# Exploring a minibinder for a DUF4145 domain-containing protein

The target is a DUF4145 domain-containing protein from Bacillota.

Target sequence: MGLGLEFFQFDTCAYPKDERIILYELPKIVEQSYAEAVKCEKAKAYIACTVMVGRALEAVCKDFVPETKTIHHGLKKMNENGFVSEEILEWANELKYLRNHGAHASNIEISDKDSKDALDFLQAILEILYHLRPRFNDIKNRHSK

Starting binder sequence: SLRERIKKVAKVFSEELRKVAEEKNLIFEAIELKSGRTYFVILDKEIKLLGLMPLPSRQDEEEARRRAERFIDFVKRRL

All structures and binding effects here are model predictions, so experiments might show something different.

## Design 1

What happens when the starting binder takes the replacements E29G and R58W?

Result: Predicted binding is much weaker, and the start remains the running best. Binder E29, on the first strand, rests against target I139 and forms a salt bridge with target R142, while loop residue R58 has no steady contact. Glycine removes the charge and tends to destabilize strands, which may explain the loss. The variant cannot be placed reliably, however, and the two effects cannot be separated.

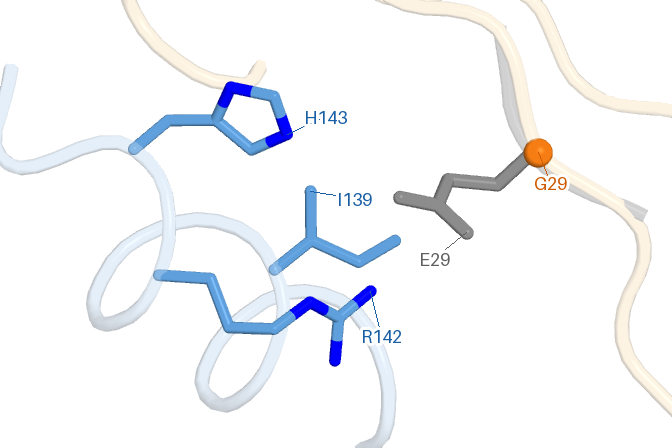
E29G is overlaid on the earlier pose, with the old side chain gray, the new residue orange and target I139, R142 and H143 blue. In every panel, a dashed line is a polar contact in that particular model; some don't hold up in repeat predictions, and the text doesn't count them.

## Design 2

How does the binder fare with I31N, I47V, P56V and R58Y?

Result: There is a large predicted loss, and no dependable pose emerges. In the running best, first-strand I31 lies against target L132, R135 and F136, and loop residue I47 meets target F136 and K140. Binder P56 only grazes target A14, and R58 has no regular partner. Putting polar asparagine on a largely hydrophobic patch is a plausible cause, though any of the replacements could contribute.

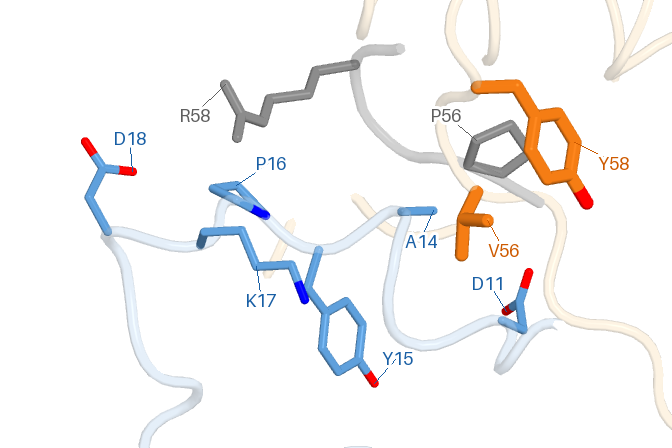
R58Y and P56V are overlaid on the earlier pose near target D11, A14, Y15 and P16.

## Design 3

What does P54A do on its own?

Result: Predicted binding is essentially unchanged, and the replacement is not kept. Binder P54, on the third strand, brushes target D11, whereas alanine brushes target A14 and Y15. Neither engages closely, which suggests that the proline ring is dispensable in this setting.

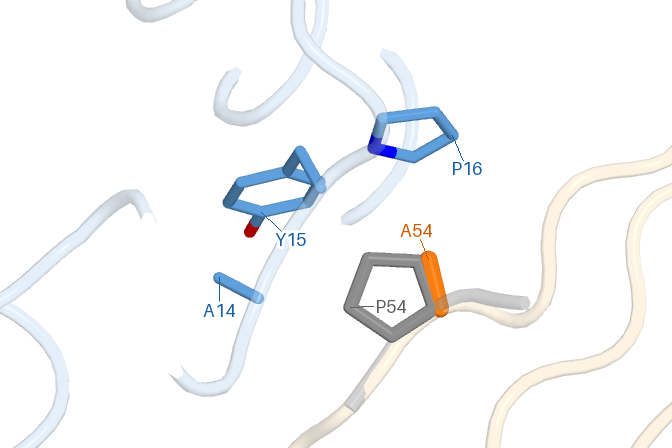
P54A is shown near target A14, Y15 and P16, with the old binder overlaid on the new pose.

## Design 4

What follows from combining G51A, P54V and R58K?

Result: The modelled interaction gets much weaker, and the binder's placement becomes uncertain. Before the change, binder G51 and R58 make no steady contact, and P54 only skims target D11, so lost contacts do not explain the outcome. Both G51 and P54 belong to the third strand, whose shape or fit might be disturbed.

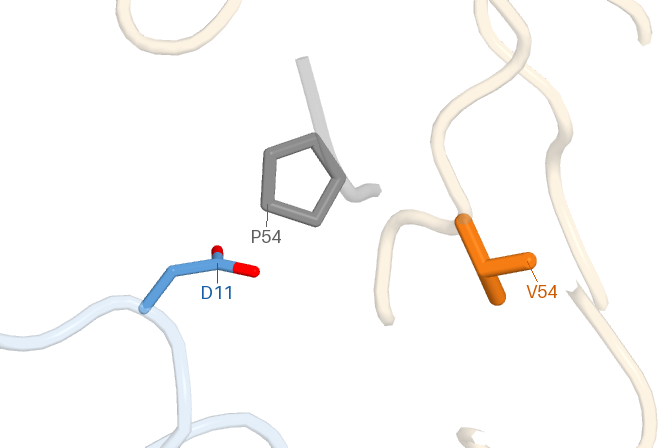
P54V is overlaid on the earlier pose beside target D11.

## Design 5

How do E29K and S57V compare with the running best?

Result: This design is inferior by the score and has no reliable pose. Lysine reverses the charge at binder position 29, so the salt bridge to target R142 would presumably give way to repulsion. Binder loop residue S57 has only a glancing contact with target P16, but its replacement may share responsibility.

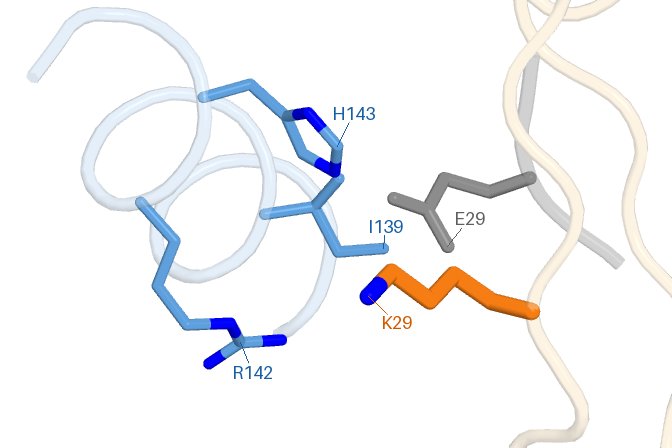
E29K is shown with target I139, R142 and H143.

## Design 6

What is the effect of L33K, R58F and Q59M?

Result: Predicted binding is far weaker, with no trustworthy pose. Binder L33, on the first strand, nestles against E127, H131 and L132 of a target helix. In the binder's loop, R58 has no steady partner and Q59 just reaches target A14. Lysine could in principle pair with target E127, but losing leucine's hydrophobic fit may cost more. The loop replacements cannot be ruled out.

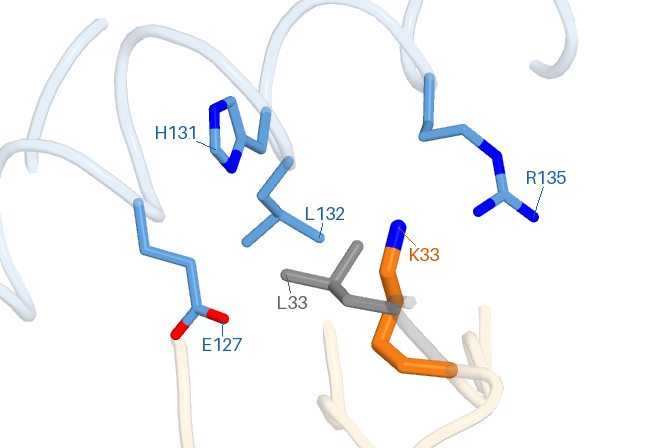
L33K is overlaid on the earlier pose among target E127, H131, L132 and R135.

## Design 7

What happens with L33G alone?

Result: It brings a large predicted loss, and the model cannot settle on a pose. Glycine has no side chain to fill the space against target E127, H131 and L132, and it may also loosen the binder's strand. This single replacement shows that position 33 matters to the prediction. Together with design 6, it suggests a need for hydrophobic bulk there.

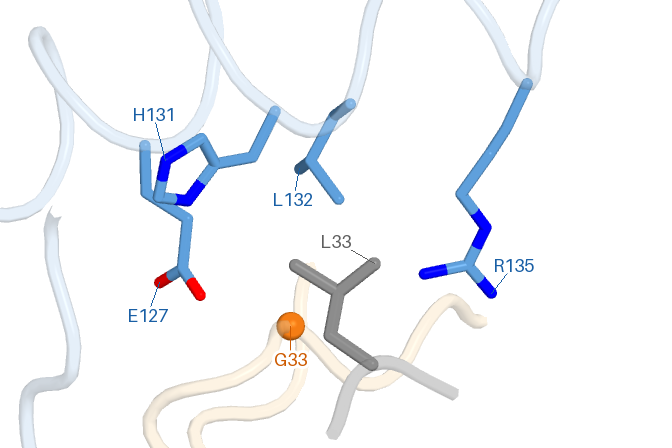
L33G is shown with target E127, H131, L132 and R135.

## Design 8

How does the binder respond to L43Q, P54E, S57A and R58M?

Result: The design is far inferior by the score, and its pose is unresolved. Binder L43, on the second strand, covers target F136 and I139, a nonpolar surface that glutamine probably suits poorly. P54E also puts an acid where the binder grazes acidic target D11. Binder S57 and R58 have little or no contact to lose. No single cause is isolated.

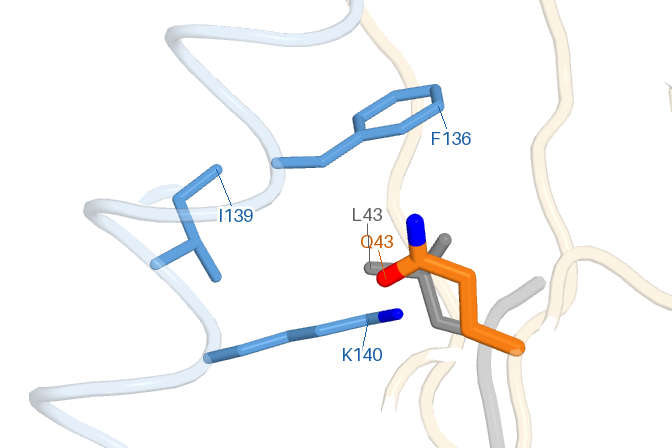
L43Q is shown with target F136, I139 and K140.

## Design 9

What do E29D and L49F do together?

Result: The modelled interaction gets weaker. The shorter binder D29 retains the contact with target I139 and the salt bridge to R142. In a binder loop, F49 keeps leucine's contacts with target S85 and F136 and adds F83 and V84. The pose shifts, bringing binder I31 against target I139 while binder R37 stops packing against target Y15. A shorter acid or a bulkier ring may compromise the overall fit despite the added contacts.

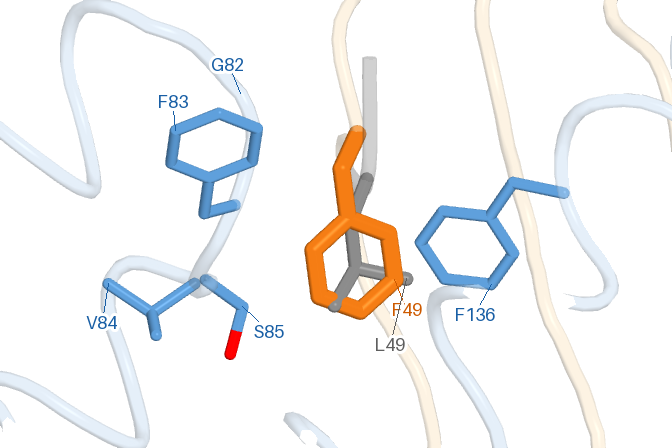
L49F is shown with target G82, F83, V84, S85 and F136.

## Design 10

What comes of E29L with R37N?

Result: Predicted binding is much weaker, and no convincing pose is found. Both replacements remove a charge used in a salt bridge: binder E29 pairs with target R142, and second-strand R37 with target E127. R37 also lies against target Y15 and hydrogen-bonds to it, probably beyond asparagine's reach. Either replacement, or both, could account for the loss.

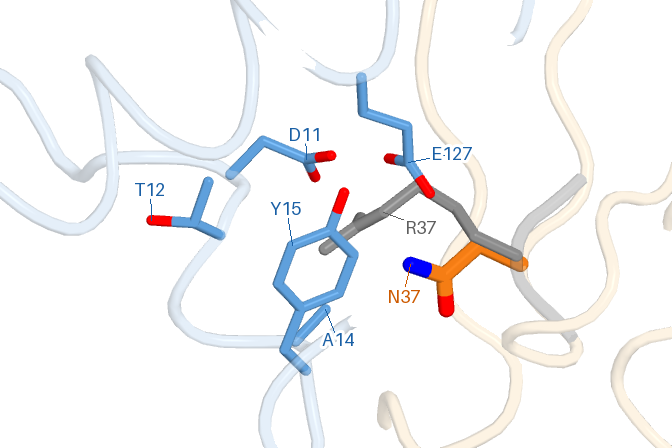
R37N is overlaid on the earlier pose near target D11, T12, A14, Y15 and E127.

## Design 11

How does the pair L43H and S57A fare?

Result: The predicted loss is large, the pose is uncertain, and the start is still the running best. Histidine is more polar than leucine and differently shaped, so it may sit badly on target F136 and I139. That fits design 8, but both designs also carry S57A, near target P16, so binder position 43 cannot take the blame alone.

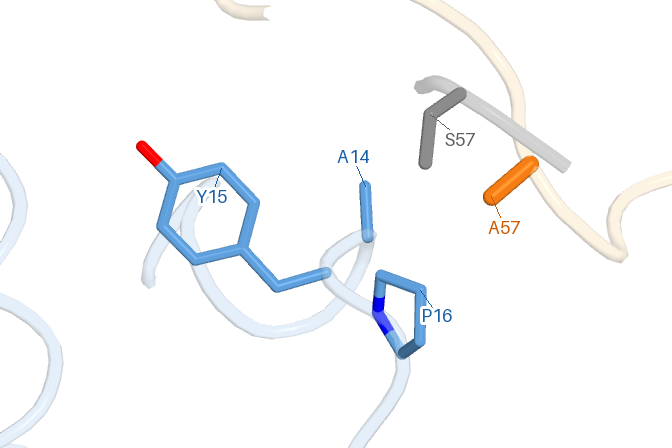
S57A is overlaid on the earlier pose near target A14, Y15 and P16.

## Design 12

What does the single replacement L50K do?

Result: Predicted binding is stronger, and this design becomes the running best. Binder position 50 is on the third strand, and neither leucine nor lysine makes a steady target contact there, so the contacts do not explain the gain. An indirect effect on the binder's shape or surface charge is possible.

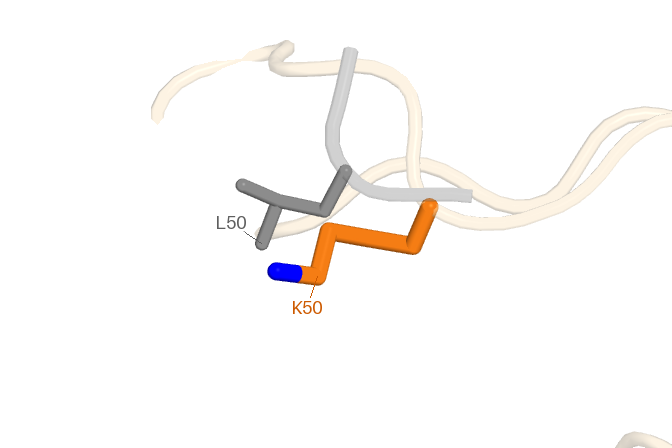
L50K is shown with no target residue close enough to draw.

## Design 13

What happens when E32W, L49M and P54I are added?

Result: The modelled interaction gets far weaker, with no reliable pose, and the replacements are dropped. In the running best, first-strand E32 makes a backbone hydrogen bond to target R135, L49 rests on target S85 and F136, and P54 skims target F7 and Y15. A backbone bond need not depend on the side chain, but tryptophan's bulk or altered packing at the other sites might upset the fit.

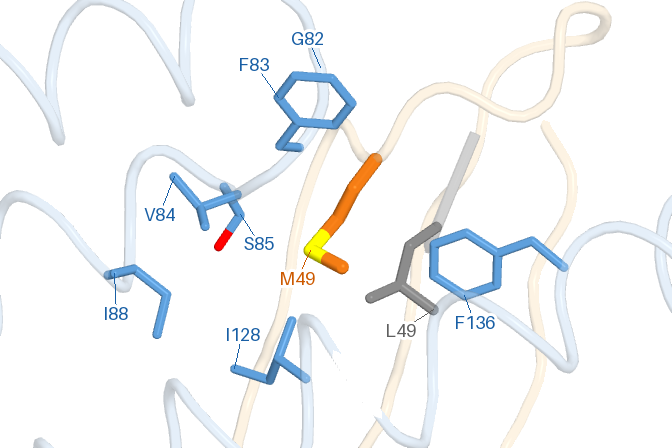
L49M is shown with target residues including F83, S85, I88, I128 and F136.

## Design 14

How do K34R, V41A, E63K and F71L affect the prediction?

Result: They give a predicted loss and are not kept. Binder loop residue R34 preserves lysine's contact with target Y24 and adds a salt bridge to E25. The pose shifts, and binder R58 meets target E19. On the second strand, however, A41 loses valine's contacts with target L132 and F136, which may outweigh these additions. Binder positions 63 and 71, in the second helix, have no steady contact before or after but could act indirectly.

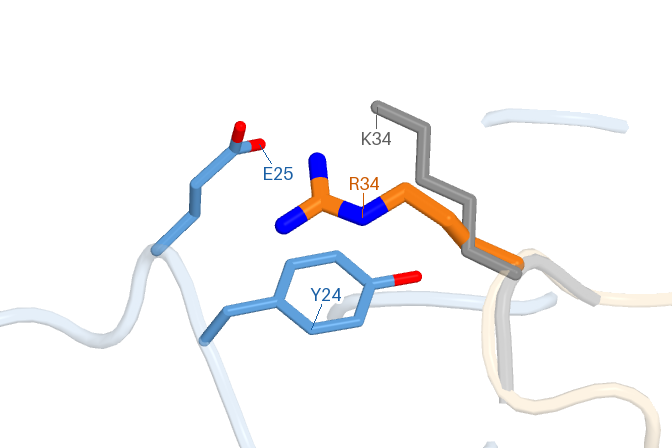
K34R is shown with target Y24 and E25.

## Design 15

What is the outcome of K7R, K11E and F74K?

Result: The design is superior by the score, and all three replacements enter the running best. Binder positions 7 and 11, in the first helix, have no steady target contact in either form. In the second helix, F74 has none either, but K74 lies against target E87 and forms a salt bridge with it. The pose shifts, and binder R37 gains contact with target I21. The new charge pair is the likeliest explanation, although this design does not isolate it.

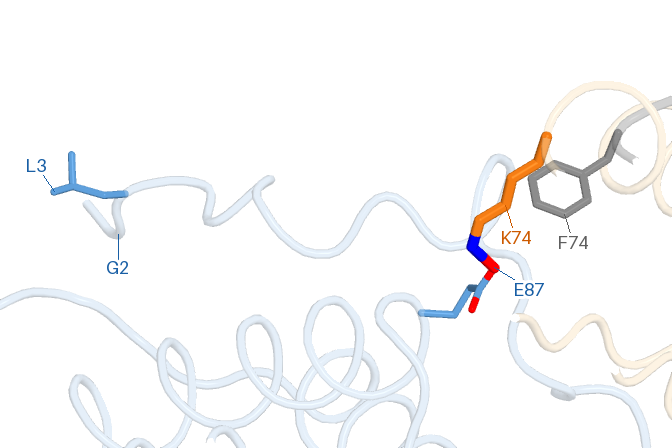
F74K is shown with target G2, L3 and E87.

## Design 16

What happens when K74F restores the original residue?

Result: Predicted binding is much weaker, so K74 stays. Phenylalanine cannot form the salt bridge and only grazes target E87. Binder R37 also loses its contact with target I21, and binder L49 its contact with target F136. Because R7 and E11 remain in the binder, this reversal isolates the value of K74 in this background, probably as a charge partner that steadies the pose.

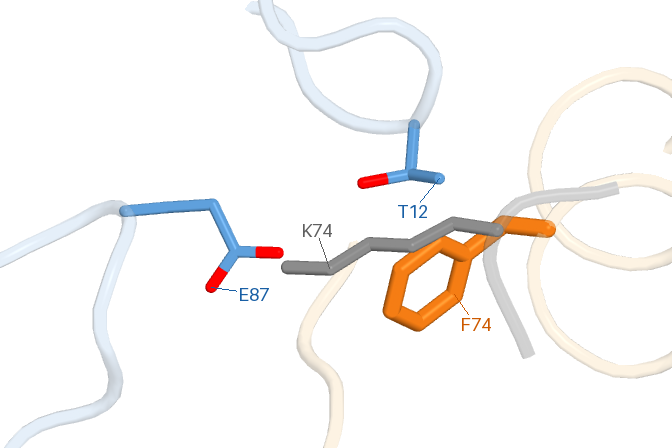
K74F is shown with target T12 and E87.

## Design 17

How does the running best respond to Y39W and L52V?

Result: The modelled interaction gets stronger, and both replacements are carried forward. On the binder's second strand, W39 keeps tyrosine's hydrogen bond to target E127 and its packing against E127, I128 and L132. On the third strand, V52 trades leucine's contacts with target I88 and I128 for packing and a backbone hydrogen bond to target E87.

Elsewhere, binder K34, L49 and R78 gain contacts with target Y24, F83 and E90 respectively, the last a salt bridge, while binder S35 loses its hydrogen bond to target E127. The larger ring and smaller valine may complement each other around target I128, but their contributions are not separated.

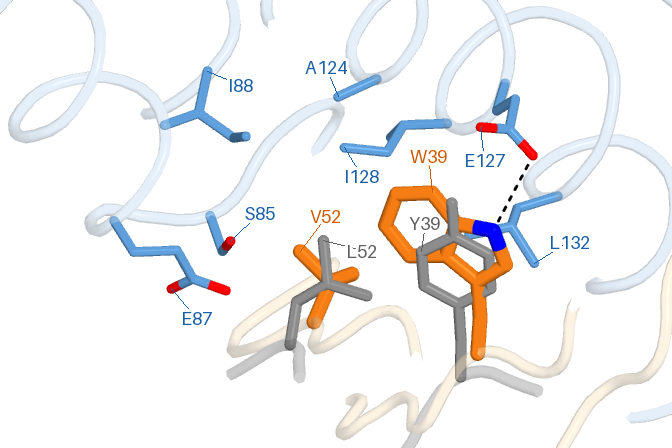
Y39W and L52V are shown with target residues including E87, I88, E127, I128 and L132.

## Design 18

What do E32R, S35T, I47G and R58K do together?

Result: They produce a predicted gain and join the running best. Binder loop residue T35 settles against target I21 and Y24, where serine only brushes I21, I22 and E127. Binder I31 also gains contact with target I139.

Other contacts fade. Binder R32 lacks the backbone hydrogen bond to target R135, G47 only skims target G82, F136 and K140, and V41 no longer packs against target F136. Binder K58 gives up arginine's packing against target Y15 and E19, along with the salt bridge to E19. Threonine's extra methyl group may help, but the contacts do not fully explain the net gain.

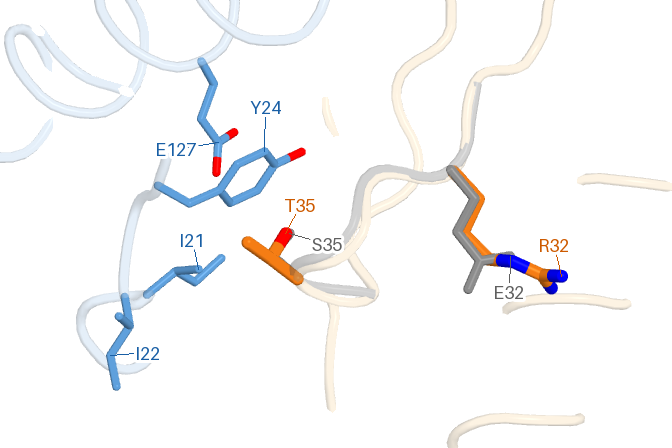
S35T and E32R are shown with target I21, I22, Y24 and E127, with the old binder overlaid on the new pose.

## Which design is best overall?

Design 18 is far superior to the start by the score, and its interface is predicted with confidence. It carries K7R, K11E, E32R, S35T, Y39W, I47G, L50K, L52V, R58K and F74K.

Final binder sequence: SLRERIRKVAEVFSEELRKVAEEKNLIFEAIRLKTGRTWFVILDKEGKLKGVMPLPSKQDEEEARRRAERFIDKVKRRL

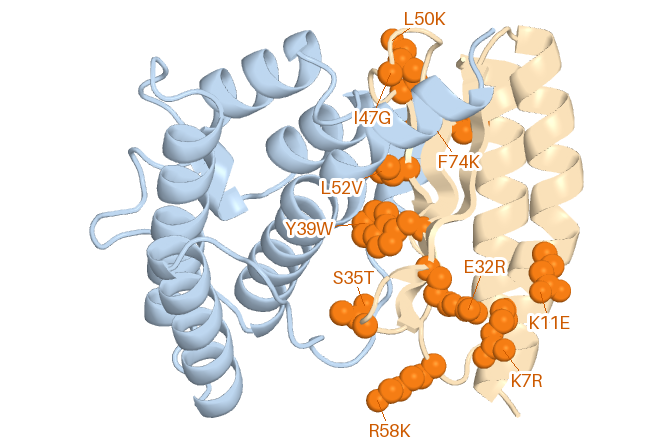
The final complex shows the target in pale blue and the binder in pale orange, with side chains that differ from the start as orange spheres.

## What does this target want from a binder?

The predictions favor a hydrophobic sheet face against target I128, L132, F136 and I139. Binder I31, L33, W39 and L43 supply it, with L49 extending to target F83, V84 and S85. The evidence is most direct for L33. At position 39, both tyrosine and tryptophan offer a ring that also hydrogen-bonds to target E127, and tryptophan is favored in combination with V52.

Around that face, the predictions favor complementary charges: binder E29 with target R142, R37 with target E127, K34 with target E25, R78 with target E90 and, best supported, K74 with target E87. Lysine is also preferred to leucine at binder position 50, for no evident contact reason.

The predictions disfavor glycine at binder position 33 and phenylalanine at 74. Less directly, combined replacements argue against polar residues at 31, 33 or 43, shrinking V41, and removing the charges at 29 or 37. Extra contacts at the edge do not ensure stronger predicted binding, so the favored approach is to preserve the hydrophobic center and match the charges around it.